The nanobody covers a surface of an ArsR-family transcriptional regulator from Anoxynatronum that is built from two neighboring stretches of chain. One is the end of a helix and the loop after it. The other is a short strand that leads through a proline-containing loop into another helix.

Target sequence: MPHNSDNTTMIQLQQAADLLKAMGHPVRLCILKRLTDRGVTNVQQLQHCLSVPQSTVSQHLAVLRNAGIIQGQRQGLEIHYQIIHPQVPALIHQLQLSMNDDSSP

Starting nanobody: QVQLVESGGGLVQVGGSLRLSCVVSGSISRLELMGWYRQAPGKRREMVADIYDNGSTYYAGSVKGRFTISRDNAKKTSYLQMNNVKPEDTGVYYCRLIVKESYWGQGTQVTVSS

Computed backbone of the complex, before any changes:
Amino acid sequence: MPHNSDNTTMIQLQQAADLLKAMGHPVRLCILKRLTDRGVTNVQQLQHCLSVPQSTVSQHLAVLRNAGIIQGQRQGLEIHYQIIHPQVPALIHQLQLSMNDDSSP
Amino acid sequence: QVQLVESGGGLVQVGGSLRLSCVVSGSISRLELMGWYRQAPGKRREMVADIYDNGSTYYAGSVKGRFTISRDNAKKTSYLQMNNVKPEDTGVYYCRLIVKESYWGQGTQVTVSS
């Protein structure tokens, strides 16, 4: 790419594509919707709502964490997760997802 | 170090109005996503509203049409205008900032009385 503006645009496109690839799985979209709606949650609450094994939830959390989308912080015996990527909540809002687990705790 | 300080909470009658403010201080050059969350006693924390630096806004369905989020970039402040409040709006309201990190305020109590 001989132009600085073209190079910057391609970097932005690559970053957007990588973000979408990291989000592009039903379990990961479910995790992100939960985190968008609640701000912070732990693995037990995610597992309970998703009806998948804890190992599966943990694998998808690792994908999101490695992509810089979420951050985990240990609080006592639990790890609490939250979204740290500012564009992800907007993307989730636009998908207009509806979750079966919208009942009270 | 980044700090978020909420203010404006308190007691309000059903159908009334209240305005919350959140001031961001510290060494931060861009306030990309500012938001408000709330937590009622015995309930999970829930999103109320988000506002981006470009002015785009998003609302939870339960507050759409009644609450308005806004921001003043020069003052590093976000506002939540709460109109036509209902008993279910009672809770601790937290402001949040996301810029490759997530920051929360300490919370401000809003109590809606009949």

All structures and effects on binding described here come from computer modelling, not from experiment. Residues are numbered sequentially along each chain, not by an antibody scheme. Mutations are always in the nanobody, and each candidate is made from and compared with the baseline, the best design up to that point.

## Candidate 1: position 100

K100G, in CDR3, makes the nanobody far less likely to bind, by the model. K100 forms a backbone-to-backbone hydrogen bond with target I84, whereas the mutant has no reliable placement on the target. Glycine could make the same bond, so the contacts do not explain the drop. The starting design remains the baseline.

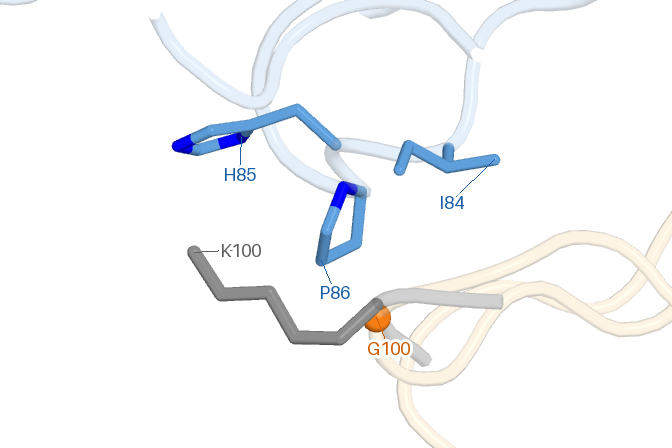
K100G is overlaid on the baseline pose near target I84, H85 and P86, with the old side chain gray, the new one orange and target residues blue. Throughout, dashed lines are the polar contacts of just the one model drawn; the description keeps to bonds found in a majority of the models.

## Candidate 2: positions 33 and 50

L33I with D50K ranks far lower and is discarded. L33 in CDR1 rests against target P89, and D50 in CDR2 hydrogen-bonds to target H93. The model cannot place the mutant with confidence. Replacing a short acid with a long, positive side chain may spoil the histidine pairing, although isoleucine's different branching could also contribute.

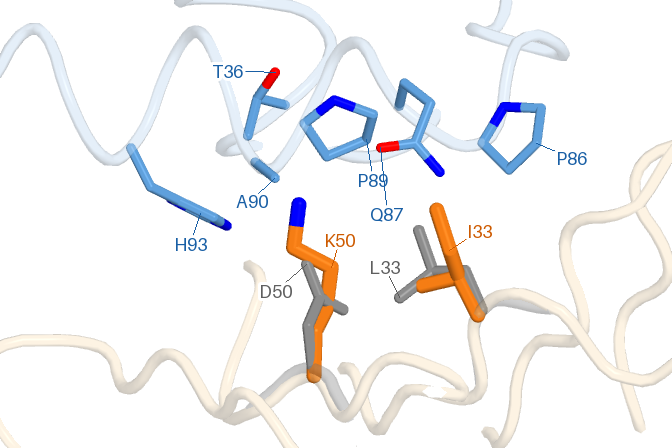
L33I and D50K are overlaid on the baseline pose near target P86, P89, A90 and H93.

## Candidate 3: positions 52 and 58

Y52F with Y58L, both in CDR2, scores far below the baseline. Y52 lies against target P86, Q87 and A90 and hydrogen-bonds to the backbone of P86 and A90, while Y58 covers target A90 and H93. The pair removes both hydroxyls and one ring, and the predicted complex becomes uncertain. Either mutation could be responsible, and neither is kept.

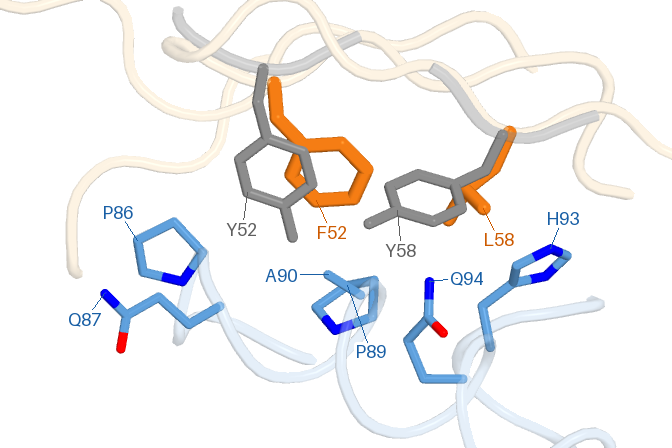
Y52F and Y58L are shown with target P86, Q87, P89, A90, H93 and Q94.

## Candidate 4: positions 50, 58 and 102

The combination of D50T, Y58F and S102R is computed to be strongly unfavorable and is dropped. It removes the carboxylate that bonds to target H93 and the hydroxyl of Y58. It also puts a long arginine where the small S102 of CDR3 touches and hydrogen-bonds to target Q82. No dependable pose emerges, perhaps because of lost bonds or crowding.

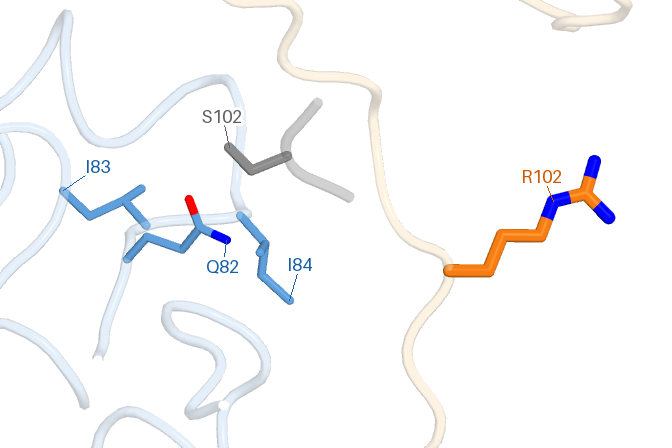
S102R is overlaid on the baseline pose beside target Q82, I83 and I84.

## Candidate 5: positions 96, 98 and 102

R96W, I98W and S102I together rank far lower. In CDR3, R96 hydrogen-bonds to target Q82 and to the backbone of target G39 and I83, linking the two stretches of the surface. I98 sits against target I84 and P86, and S102 meets target Q82. Bulky hydrophobic replacements probably cannot reproduce this largely polar network. The model finds no convincing complex, and the baseline stands.

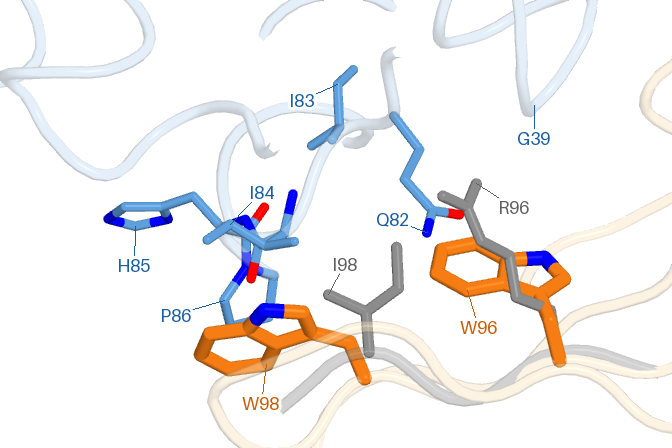
R96W and I98W are overlaid on the baseline pose near target G39 and Q82 through P86.

## Candidate 6: positions 52 and 96

With Y52E and R96D, binding is much less likely, by the model, and the candidate is set aside. Glutamate lacks the ring that lies against target P86 and A90. Aspartate is short and cannot donate hydrogen bonds to backbone carbonyls as arginine can. Either loss could account for the poorly defined pose.

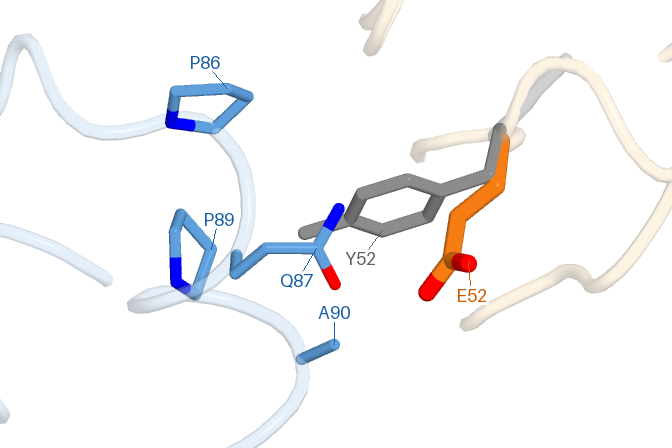
Y52E is overlaid on the baseline pose near target P86, Q87, P89 and A90.

## Candidate 7: positions 52, 96 and 98

A candidate carrying Y52F, R96S and I98Y scores far below the baseline and is not kept. Besides the loss of the Y52 hydroxyl, serine is probably too short to bridge target G39 and I83, and tyrosine adds bulk beside target I84 and P86. With no trustworthy pose, these effects cannot be separated.

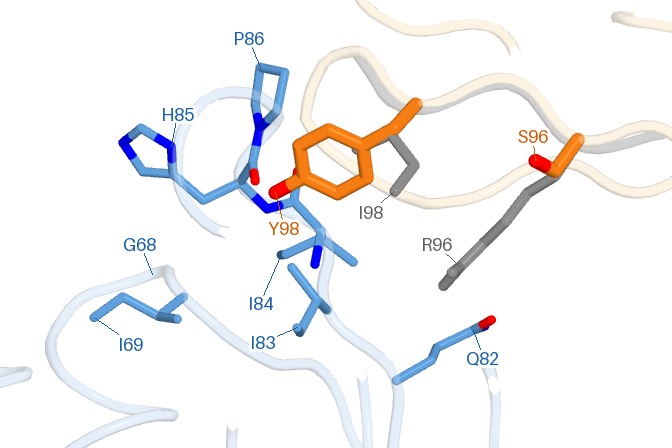
R96S and I98Y are overlaid on the baseline pose near target Q82, I83, I84 and P86.

## Candidate 8: positions 52, 58 and 98

Y52P, Y58D and I98F are computed to be highly unfavorable as a set. Both CDR2 rings that cover target A90 disappear, proline constrains the backbone, and a ring replaces the isoleucine next to target I84. Any of these might explain why the nanobody has no clear position on the target. The baseline is unchanged.

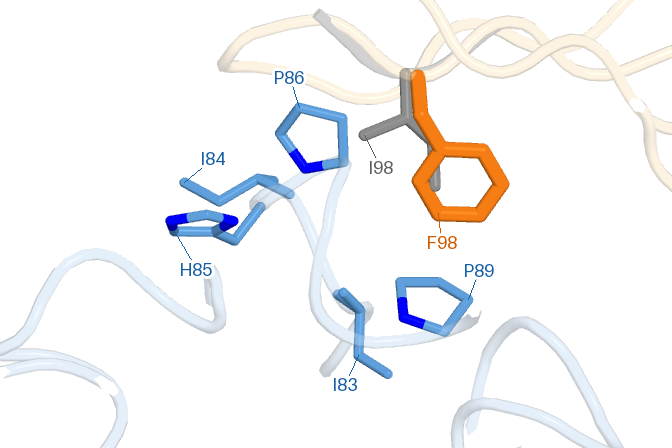
I98F is overlaid on the baseline pose near target I83, I84, H85, P86 and P89.

## Candidate 9: position 52

Y52F alone ranks about level with the baseline. The hydrogen bonds to the backbone of target P86 and A90 are lost, and the ring now meets target P89, A90 and H93. Nanobody E32 loses its bond to target Q87, but Y58 gains contact and a hydrogen bond with target Q94, and framework R44 reaches target Q45.

These gains appear to offset the losses, so the hydroxyl seems dispensable. The drop in candidate 3 therefore points to Y58L, alone or in combination with Y52F. The baseline keeps Y52.

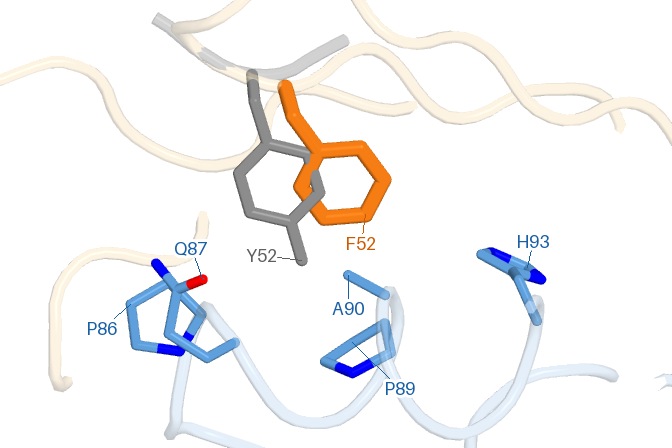
Y52F is shown with target P86, Q87, P89, A90 and H93.

## Candidate 10: positions 32, 50 and 58

E32M, D50N and Y58S leave the nanobody far less likely to bind, by the model, and are rejected. E32 in CDR1 touches target P86 and hydrogen-bonds to target Q87, a bond methionine is poorly suited to make. Asparagine removes the charge beside target H93, and serine removes the ring over target A90 and H93. The resulting pose is too uncertain to show which matters most.

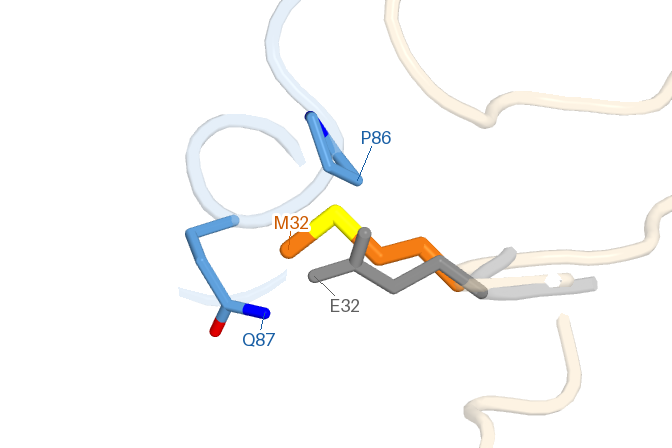
E32M is overlaid on the baseline pose beside target P86 and Q87.

## Candidate 11: positions 33, 50 and 102

L33I, D50T and S102L rank far lower together and are not carried forward. They reshape the contact with target P89, remove the acid facing target H93 and put a larger, nonpolar group against target Q82. The model gives no reliable complex. Every candidate lacking D50 has fared badly, which suggests a role for the aspartate, but each also carries other mutations.

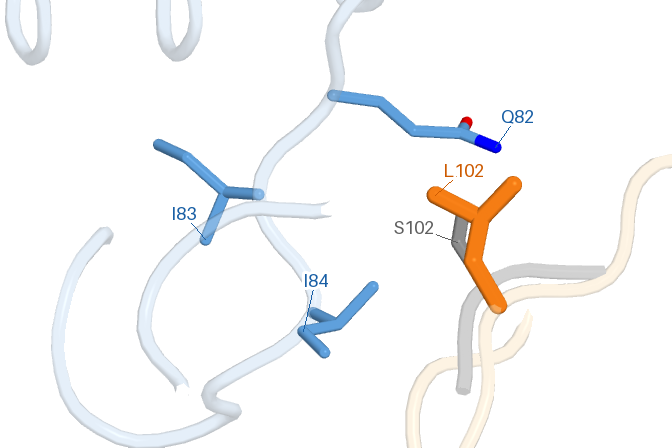
S102L is overlaid on the baseline pose beside target Q82, I83 and I84.

## Candidate 12: position 33

L33Y scores above the baseline. Tyrosine keeps the contact that leucine makes with target P89, and nanobody I98 gains contacts with target I83 and H85. Aromatic rings often stack well against proline, and this one may help CDR3 settle against the target. As the only mutation, L33Y earns the credit and enters the new baseline.

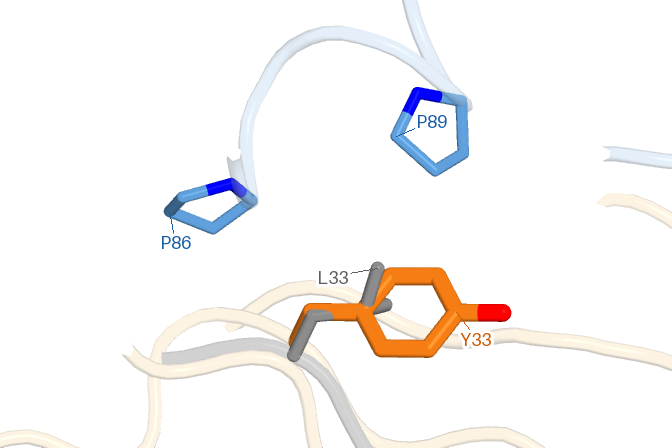
L33Y is shown with target P86 and P89.

## Candidate 13: positions 100 and 102

K100G with S102A is computed to be favorable, and both join the baseline. G100 preserves the backbone hydrogen bond to target I84. A102 still touches target Q82, though without serine's hydrogen bond. Elsewhere, nanobody Y58 gains contact with target A90 relative to the previous baseline, and I98 loses contact with target I83.

These small shifts do not readily explain the gain. K100G alone ranks far lower in the starting design, so its effect seems to depend on context, whether that is A102, Y33 or both.

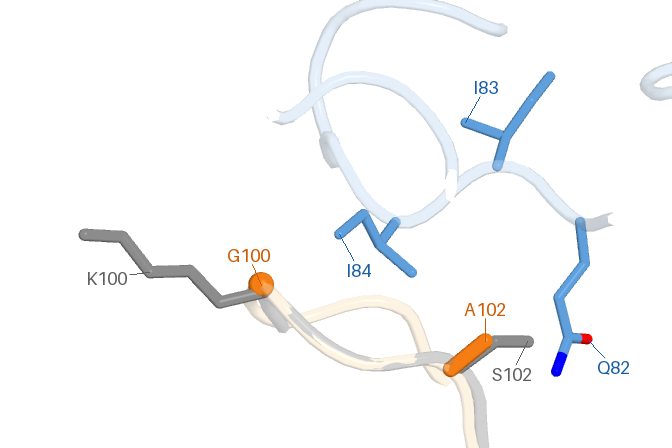
K100G and S102A are shown with target Q82, I83 and I84.

## Candidate 14: positions 52 and 100

Y52W with G100L scores far below the baseline and is discarded. Y52 contacts target P86 and A90 and bonds to their backbone, where tryptophan may be too large. Leucine could in principle keep the backbone bond to target I84, but may alter the shape of CDR3. The model offers no credible pose to distinguish these possibilities.

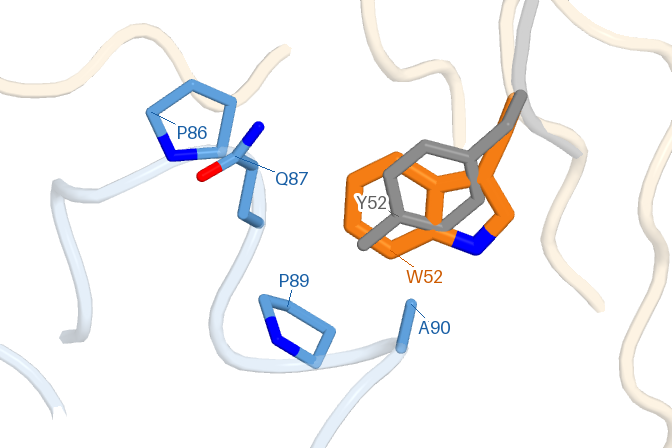
Y52W is overlaid on the baseline pose near target P86, Q87, P89 and A90.

## Candidate 15: positions 33, 52 and 58

Y33L, Y52L and Y58R make predicted binding far less likely. They strip away the rings that cover target P86, P89, A90 and H93, including Y58, which in this baseline also hydrogen-bonds to target Q94. The nanobody's placement becomes uncertain. Reversing the favorable L33Y plausibly contributes, though its share is unknown, and the baseline retains its tyrosines.

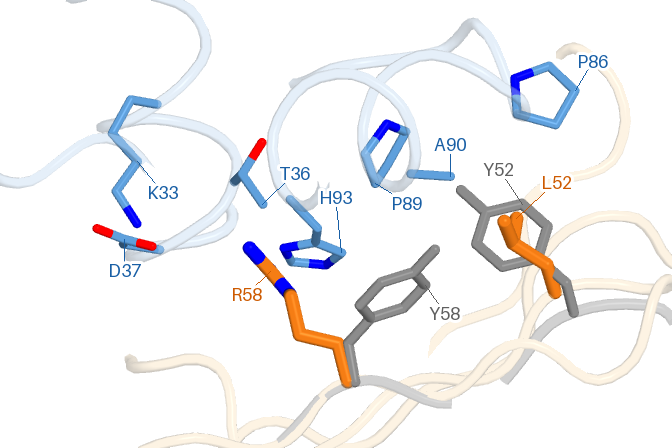
Y52L and Y58R are overlaid on the baseline pose near target D37, P86, P89, A90 and H93.

## Candidate 16: positions 32, 56 and 99

E32P, S56I and V99T rank higher together and are all kept. P32 touches target P86 as glutamate does, and may stiffen CDR1. Position 56 in CDR2 makes no lasting target contact as either serine or isoleucine. In CDR3, V99 only grazes target I84, and T99 brushes target P86 as well.

Elsewhere, nanobody R44 gains a salt bridge to target D102, Y52 gains contact with target P89, and Y58 lies against target Q94. Y52 also loses its bond to the backbone of target P86. The benefit may be indirect and cannot be assigned to any one mutation.

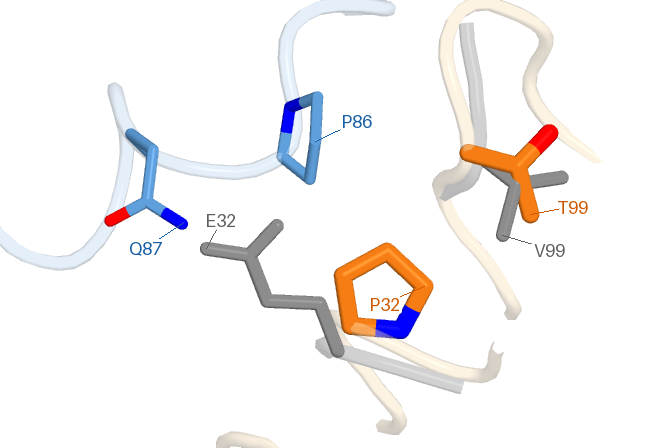
E32P and V99T are shown with target P86 and Q87.

## The resulting design

Candidate 16 is the best design overall. It carries E32P, L33Y, S56I, V99T, K100G and S102A, ranks far above the start and has a confidently predicted interface.

Final nanobody: QVQLVESGGGLVQVGGSLRLSCVVSGSISRLPYMGWYRQAPGKRREMVADIYDNGITYYAGSVKGRFTISRDNAKKTSYLQMNNVKPEDTGVYYCRLITGEAYWGQGTQVTVSS

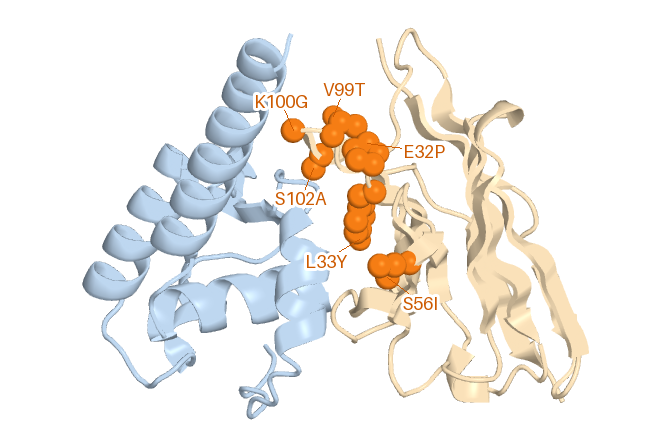
The final complex is shown with the target pale blue, the nanobody pale orange and the side chains that differ from the start as orange spheres.

On the target face running from P86 to Q94, the predictions favor aromatic rings at nanobody positions 33, 52 and 58. The clearest evidence is for tyrosine over leucine at 33, against target P89. At 52, phenylalanine does about as well as tyrosine. Proline is accepted at 32, and aspartate at 50 supplies a hydrogen bond to target H93.

Along the target's Q82 to I84 segment, the predictions favor R96 as a hydrogen-bond donor that also reaches target G39, the aliphatic I98, and a backbone bond from position 100. Position 102 appears to suit a small residue, and glycine at 100 is favorable only in the company of Y33 and A102. The framework completes the interface: nanobody Y37, M47 and W104 contact the target between T36 and V40, and R44 pairs with target D102. These framework residues are never mutated, so their importance is untested.

The predictions argue against replacing D50, R96 or Y58, putting rings at 98, enlarging 102, or moving away from tyrosine or phenylalanine at 52. These cautions all rest on combined mutations, so they mark risky choices without establishing the cost of each one.